# A helical minibinder against an Anaerococcus MarR regulator

Target, a MarR-family transcriptional regulator from Anaerococcus: MNDNILEDIVRKTKLHFYMSVFREFEDSDRPLSIEESMLLEVIDYLDRPSINDLVNFLHISQPNMSYKVNVLVKKGYVRKVKNNKDQRFLHVVLTEDYLSYKQKKKEFTKDAMTRAEEKLNQKEIENLYHSLYLVDGVLGEKLEEYLKDYKGK

Starting binder, 70 residues: SDLSSMSLEELFDRGFQLMEEILEVMQELDQSGGGEDSEEKEELLDELMDQFMDVADEVEERKEEEWRAQ

Backbone model:
Amino acid sequence: MNDNILEDIVRKTKLHFYMSVFREFEDSDRPLSIEESMLLEVIDYLDRPSINDLVNFLHISQPNMSYKVNVLVKKGYVRKVKNNKDQRFLHVVLTEDYLSYKQKKKEFTKDAMTRAEEKLNQKEIENLYHSLYLVDGVLGEKLEEYLKDYKGK
Amino acid sequence: SDLSSMSLEELFDRGFQLMEEILEVMQELDQSGGGEDSEEKEELLDELMDQFMDVADEVEERKEEEWRAQ
Repeated sequence: MNDNILEDIVRKTKLHFYMSVFREFEDSDRPLSIEESMLLEVIDYLDRPSINDLVNFLHISQPNMSYKVNVLVKKGYVRKVKNNKDQRFLHVVLTEDYLSYKQKKKEFTKDAMTRAEEKLNQKEIENLYHSLYLVDGVLGEKLEEYLKDYKGK
Repeated sequence: SDLSSMSLEELFDRGFQLMEEILEVMQELDQSGGGEDSEEKEELLDELMDQFMDVADEVEERKEEEWRAQ
């Protein structure tokens, strides 16, 4: 009995992520490591995070995080901007080069959903999406709880 | 297998071979639905993934050195 189908789904998407990063090393003149690709995903999720936000979320020292972000700046995938309210802190923003790269990666999950939908009637498709939105919402709440714990009070 | 002695081309070939083996084991797991040997295949999958990550780490290191040397 499969007690946790979600974990199987996550494993397949994670494996695709690793395999796609590996393939990029063959073709790219600006290769992204697995670690760098994960950092970009966190920057995307947190949406314009400060360096300190990244330090707290990933549990990496500020000097190491600053170094890793600077490498991504040099590779052209992020840029650092100042916030008008707090000019002491730089915020990390994704560039169009990364957004183009991300669009290619979205195709994997979209194609999988399209192929699954071909095997379902309309009511089954509606029920599938309803259930997926519920799971997504709960996972989002869990991540927000995780982030609150690290940001402190 | 000492990855440090392999050429970059050999490392890529090994990585792609491991990807094919991983996908084959995953397909077998999907077909079996948790049969008697599914635990054995889960362990094989973990081992293959570890080997793939080792190859990827070596490739990453060499490509980073190449990029920095520009």

The site follows a target helix that exposes Leu15, Tyr18, Met19, Phe22 and Phe25, then continues into a loop from Ser28 to Ser33. Two binder helices cover this hydrophobic strip, with salt bridges to target Arg11 and Lys12 at one end and Lys75 at the other.

All structures and outcomes here are model predictions, not experimental results. Each trial starts from the parent sequence, the best design up to that point.

## Helix 2 beside target Phe25

Trial 1 checks p.Val59Ala in silico, and it looks like an upgrade. Binder Val59 rests against target Phe22 and Phe25, whereas alanine only grazes them. Farther along, binder Trp67 gains a hydrogen bond to the target Asp29 backbone, and binder Arg68 gains one to target Tyr67. A smaller, helix-favoring residue may let helix 2 settle more comfortably. Ala59 enters the parent sequence.

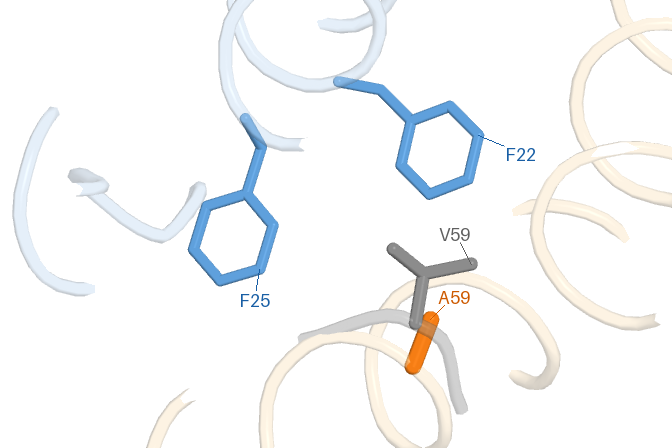
The p.Val59Ala substitution, old side chain gray and new orange, with target Phe22 and Phe25 in blue. In every panel, a dashed line is a polar contact in that particular model; the discussion ignores those that don't recur across predictions.

In trial 2, the binder bearing p.Glu60Val is predicted to stick less well than the parent sequence. Binder Glu60 lies against target Phe25 and Ser33 and hydrogen-bonds to the Ile34 backbone. Valine's side chain cannot make that bond, a plausible cost, though the variant has no reliable pose to inspect.

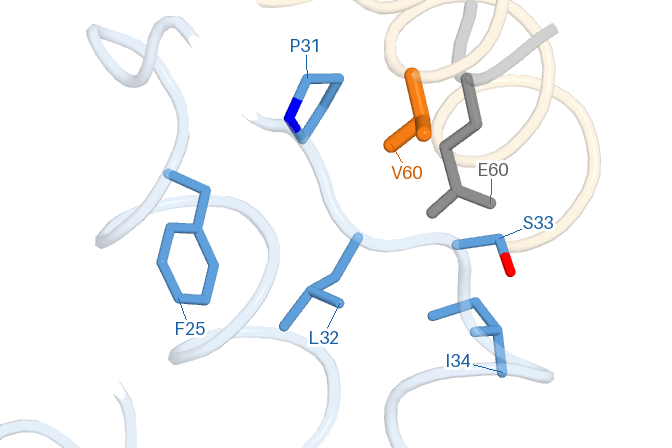
The p.Glu60Val substitution beside target Phe25 and Pro31 through Ile34.

In trial 3, swapping in p.Lys63Ile is expected to leave a far weaker binder. Binder Lys63 touches target Phe25 and Pro31 and hydrogen-bonds to the Glu26 backbone. The variant cannot be placed confidently, but isoleucine lacks both the reach and the amino group that probably suit this spot.

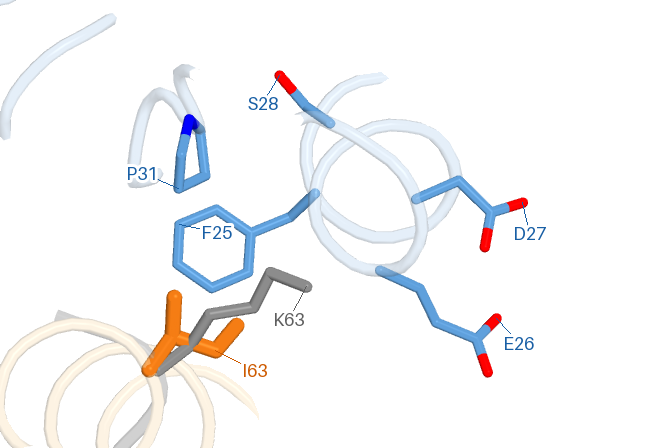
The p.Lys63Ile variant laid onto the parent pose, with target Phe25 through Ser28 and Pro31.

Trial 4 combines p.Met26Ala and p.Glu60Thr, and reduces predicted binding. In the parent, binder Met26 on helix 1 covers target Lys12 and Leu15. Alanine offers less surface there, and threonine may be too short to replace Glu60's bond to the target backbone. The pose is uncertain, and neither effect is isolated.

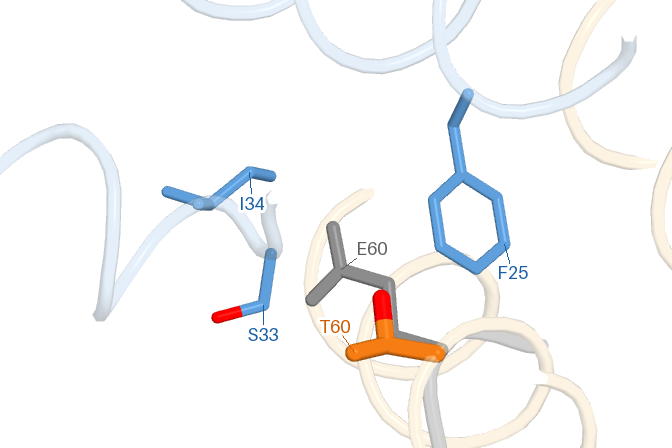
The p.Glu60Thr substitution with target Phe25, Ser33 and Ile34.

## Both helices around target Phe22

Trial 5 tests p.Phe12Ile, a computed downgrade. Binder Phe12, on helix 1, meets target Phe22, Phe25 and Glu26. No dependable pose emerges for isoleucine, whose short, branched side chain may cover this patch poorly.

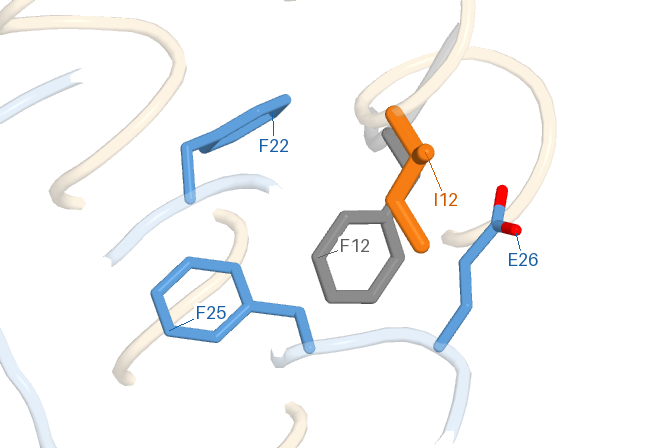
The p.Phe12Ile substitution with target Phe22, Phe25 and Glu26.

In trial 6, the binder carrying p.Phe12Trp is modelled as holding the target less well than the parent sequence. Its placement is also unresolved. Keeping an aromatic ring is apparently insufficient, and the larger indole may fit badly against the two target phenylalanines.

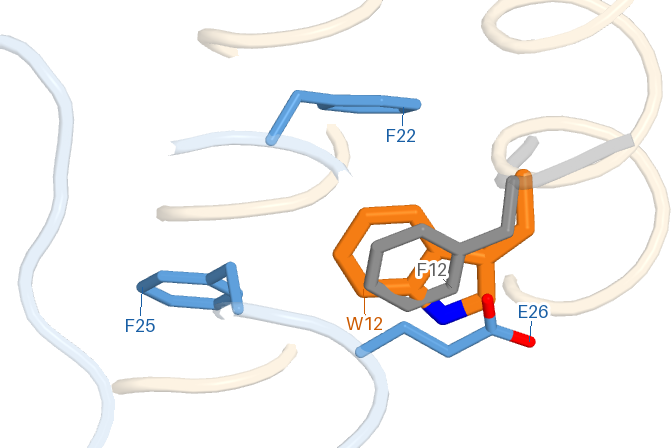
The p.Phe12Trp substitution with target Phe22, Phe25 and Glu26.

In trial 7, introducing p.Ala56Glu gives a weaker predicted binder. On helix 2, glutamate keeps alanine's contact with target Phe22 and adds Ile34. However, binder Met53 loses target Ile34, and both hydrogen bonds gained in trial 1 disappear. A larger, charged group probably sits poorly among these hydrophobic neighbors.

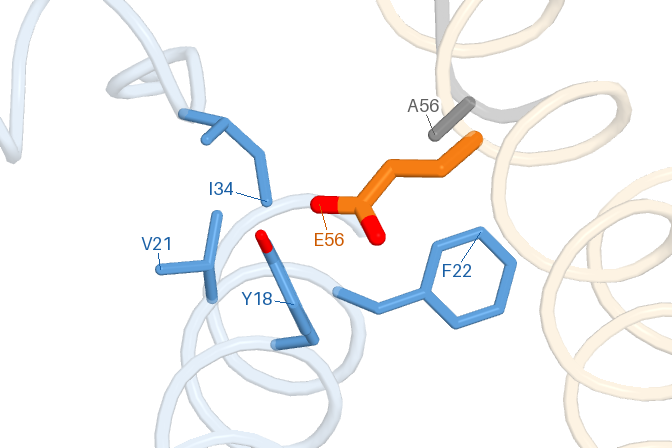
The p.Ala56Glu substitution among target Tyr18, Val21, Phe22 and Ile34.

Trial 8 joins p.Leu11Ile, p.Ala59Leu and p.Arg68Ile, and the computed effect is reduced binding. In the parent, binder Leu11 and Ala59 only brush target Phe22, while binder Arg68 bonds to target Tyr67. Renewed bulk at 59 or loss of that bond could matter, but without a trustworthy pose or separate tests the cause stays open.

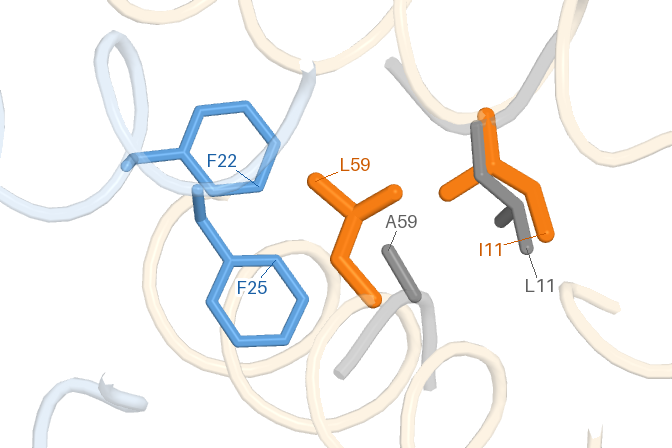
The p.Ala59Leu and p.Leu11Ile substitutions laid onto the parent pose, with target Phe22 and Phe25.

## The target loop and the end of helix 2

Trial 9 checks p.Glu60Phe in silico, and it looks like a downgrade. The ring contacts target Phe25, Leu32, Ser33 and Glu36, but the bond to the Ile34 backbone goes, as do the hydrogen bonds from binder Trp67 and Arg68. Broader packing seems not to repay the lost polar contacts.

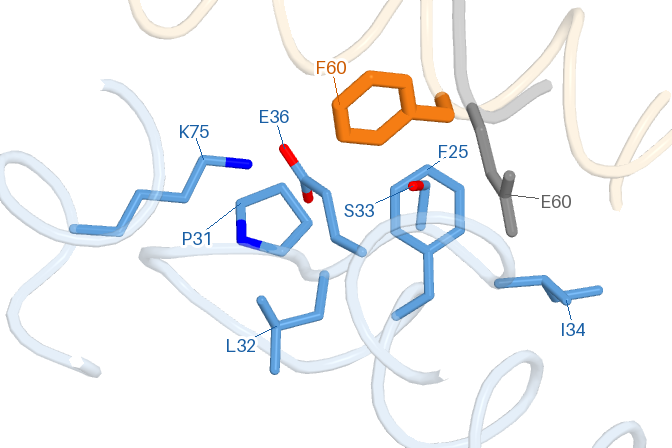
The p.Glu60Phe substitution with target Phe25, Pro31 through Ile34, Glu36 and Lys75.

In trial 10, the binder bearing p.Glu60Ile is predicted to stick far worse than the parent sequence. No reliable pose results. Like valine, isoleucine is nonpolar and β-branched, so it probably leaves the target backbone without a partner while also suiting the binder helix less well.

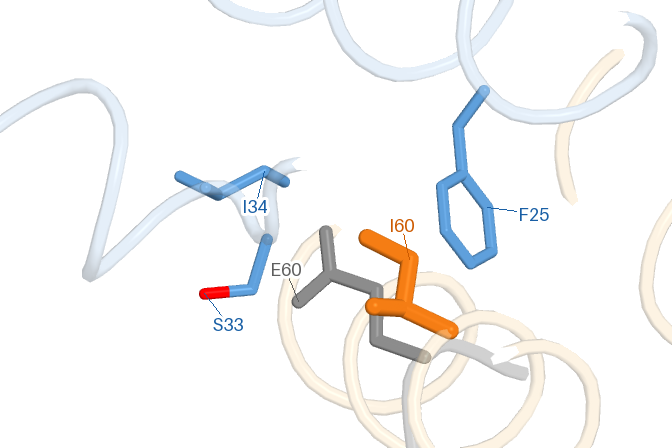
The p.Glu60Ile substitution with target Phe25, Ser33 and Ile34.

In trial 11, swapping in p.Arg68Phe is expected to weaken binding greatly. Phenylalanine cannot reproduce the hydrogen bond from binder Arg68, near the C-terminus, to target Tyr67. With the pose uncertain, it is unclear whether one bond explains so large a drop.

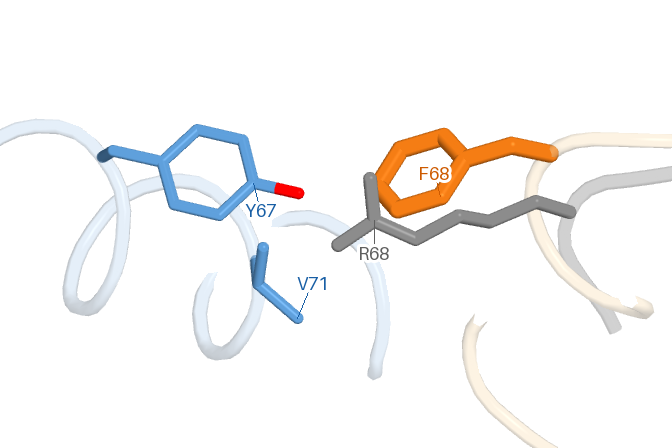
The p.Arg68Phe variant laid onto the parent pose, with target Tyr67 and Val71.

Trial 12 pairs p.Phe12Met with p.Glu60His, and greatly improves predicted binding. Binder Met12 retains target Phe22 and Phe25 but leaves Glu26. Binder His60 nestles against target Phe25, Pro31 and Ser33, trading the Ile34 bond for hydrogen bonds to the Pro31 and Ser33 backbones and to Lys75. Binder Lys63 gains bonds to the target backbone at Phe25 and Ser28, although binder Trp67 loses its bond to target Asp29.

Histidine can both pack and hydrogen-bond, which may suit this loop, but neither substitution is tested alone. Both enter the parent sequence.

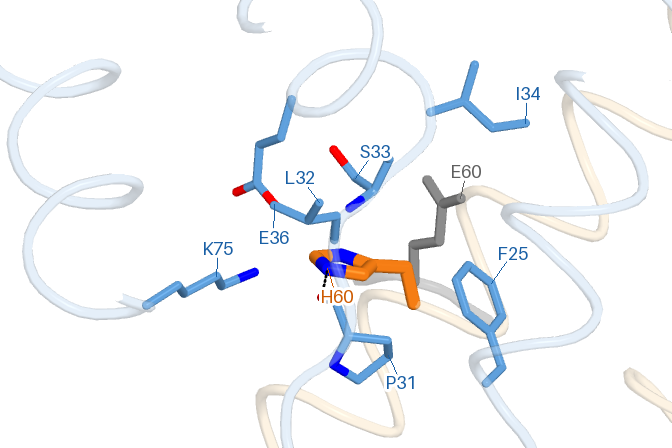
The p.Glu60His substitution with target Phe25, Pro31 through Ile34, Glu36 and Lys75.

## The edge near target Arg11

Trial 13 tests p.Glu21Gln, p.Met26Val and p.Lys41Leu together, a computed upgrade. Binder positions 21 and 41 make no lasting target contact before or after. Binder Met26 leans on target Arg11, Lys12 and Leu15, which valine scarcely reaches, and binder His60 loses its bond to target Lys75. The contacts do not explain the gain. All three substitutions are carried forward.

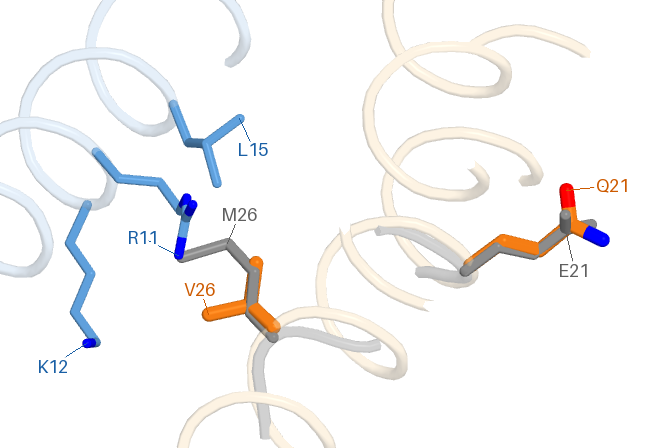
The p.Met26Val and p.Glu21Gln substitutions with target Arg11, Lys12 and Leu15.

In trial 14, the binder carrying p.Glu42Leu and p.Ala56Tyr is modelled as sticking less well than the parent sequence. Binder Glu42's salt bridge to target Arg11 is lost, though binder Asp46 forms one instead. Where alanine touches only target Phe22, tyrosine also reaches Tyr18, Val21, Phe25, Ser33 and Ile34 and bonds to the Leu32 backbone. Meanwhile, binder Phe16, Leu23 and Met49 give up contacts. The ring may displace neighboring packing, but either substitution could be responsible.

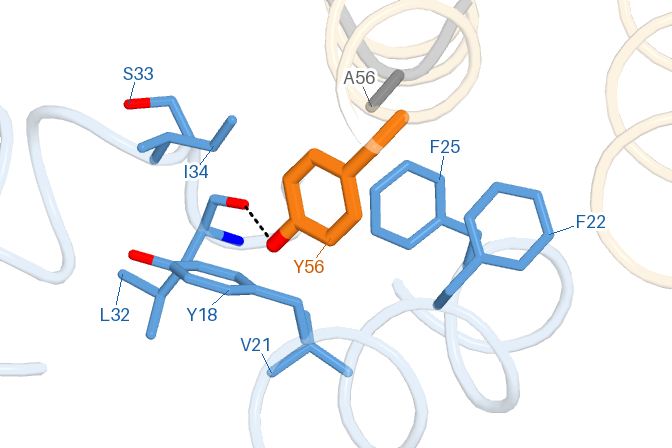
The p.Ala56Tyr substitution among target Tyr18, Val21, Phe22, Phe25 and Leu32 through Ile34.

## Helix 1 beside target Glu26

In trial 15, introducing p.Met12Tyr leaves a far weaker predicted binder. Tyrosine keeps target Phe22 and Phe25, adds Glu26, and hydrogen-bonds to the Phe25 and Glu26 backbones. Yet binder His60, Lys63 and Glu64 lose their polar links to target Pro31, Ser28 and Arg30, respectively. Accommodating tyrosine may pull helix 2 out of alignment with the loop.

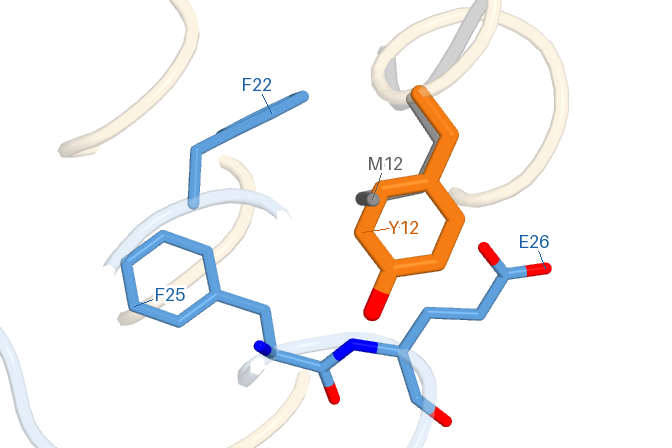
The p.Met12Tyr substitution with target Phe22, Phe25 and Glu26.

Trial 16 combines p.Phe16Tyr and p.His60Gly, and sharply reduces computed binding. Binder Tyr16 keeps phenylalanine's contacts with target Phe22, Arg23 and Glu26 and adds a hydrogen bond to Glu26. Glycine surrenders histidine's hold on the loop, and the links to target Ser28 and Arg30 again disappear. Losing histidine is the likelier cause, though it is not isolated.

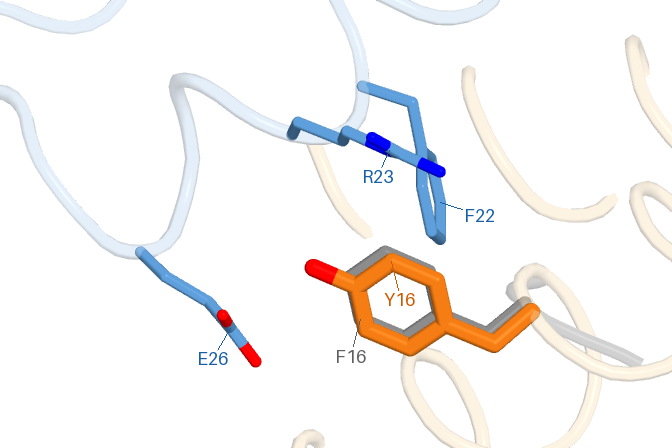
The p.Phe16Tyr substitution with target Phe22, Arg23 and Glu26.

## The whole interface

The best design comes from trial 13: SDLSSMSLEELMDRGFQLMEQILEVVQELDQSGGGEDSEELEELLDELMDQFMDVADEAHERKEEEWRAQ

It carries p.Phe12Met, p.Glu21Gln, p.Met26Val, p.Lys41Leu, p.Val59Ala and p.Glu60His. It is predicted to bind far better than the starting binder, with a confidently modelled interface.

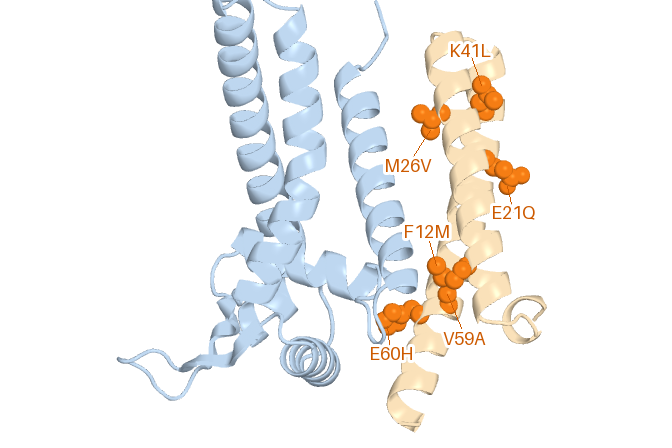
The final complex, target pale blue and binder pale orange, with side chains changed from the start as orange spheres.

The predictions favor a hydrophobic face along the target helix, supplied by binder Met12, Phe16, Met19, Ile22, Leu23, Met49 and Phe52. At one edge, acidic binder Asp30 and Glu42 pair with target Lys12 and Arg11. Most of these positions are never varied alone. Close to target Phe22 and Phe25, small side chains are preferred at binder positions 56 and 59.

At the target loop, the models favor polar side chains that reach the backbone: binder His60, in combination with Met12, and Lys63. Binder Glu64 adds salt bridges to target Arg30 and Lys75. Binder Arg68 seems worth retaining, although it has no steady contact in the final model.

The predictions disfavor nonpolar or β-branched residues at binder position 60, isoleucine at 63, phenylalanine at 68, added bulk or charge at 56, and isoleucine, tryptophan or tyrosine at 12. Extra local contacts tend not to pay when they cost the binder its hold elsewhere.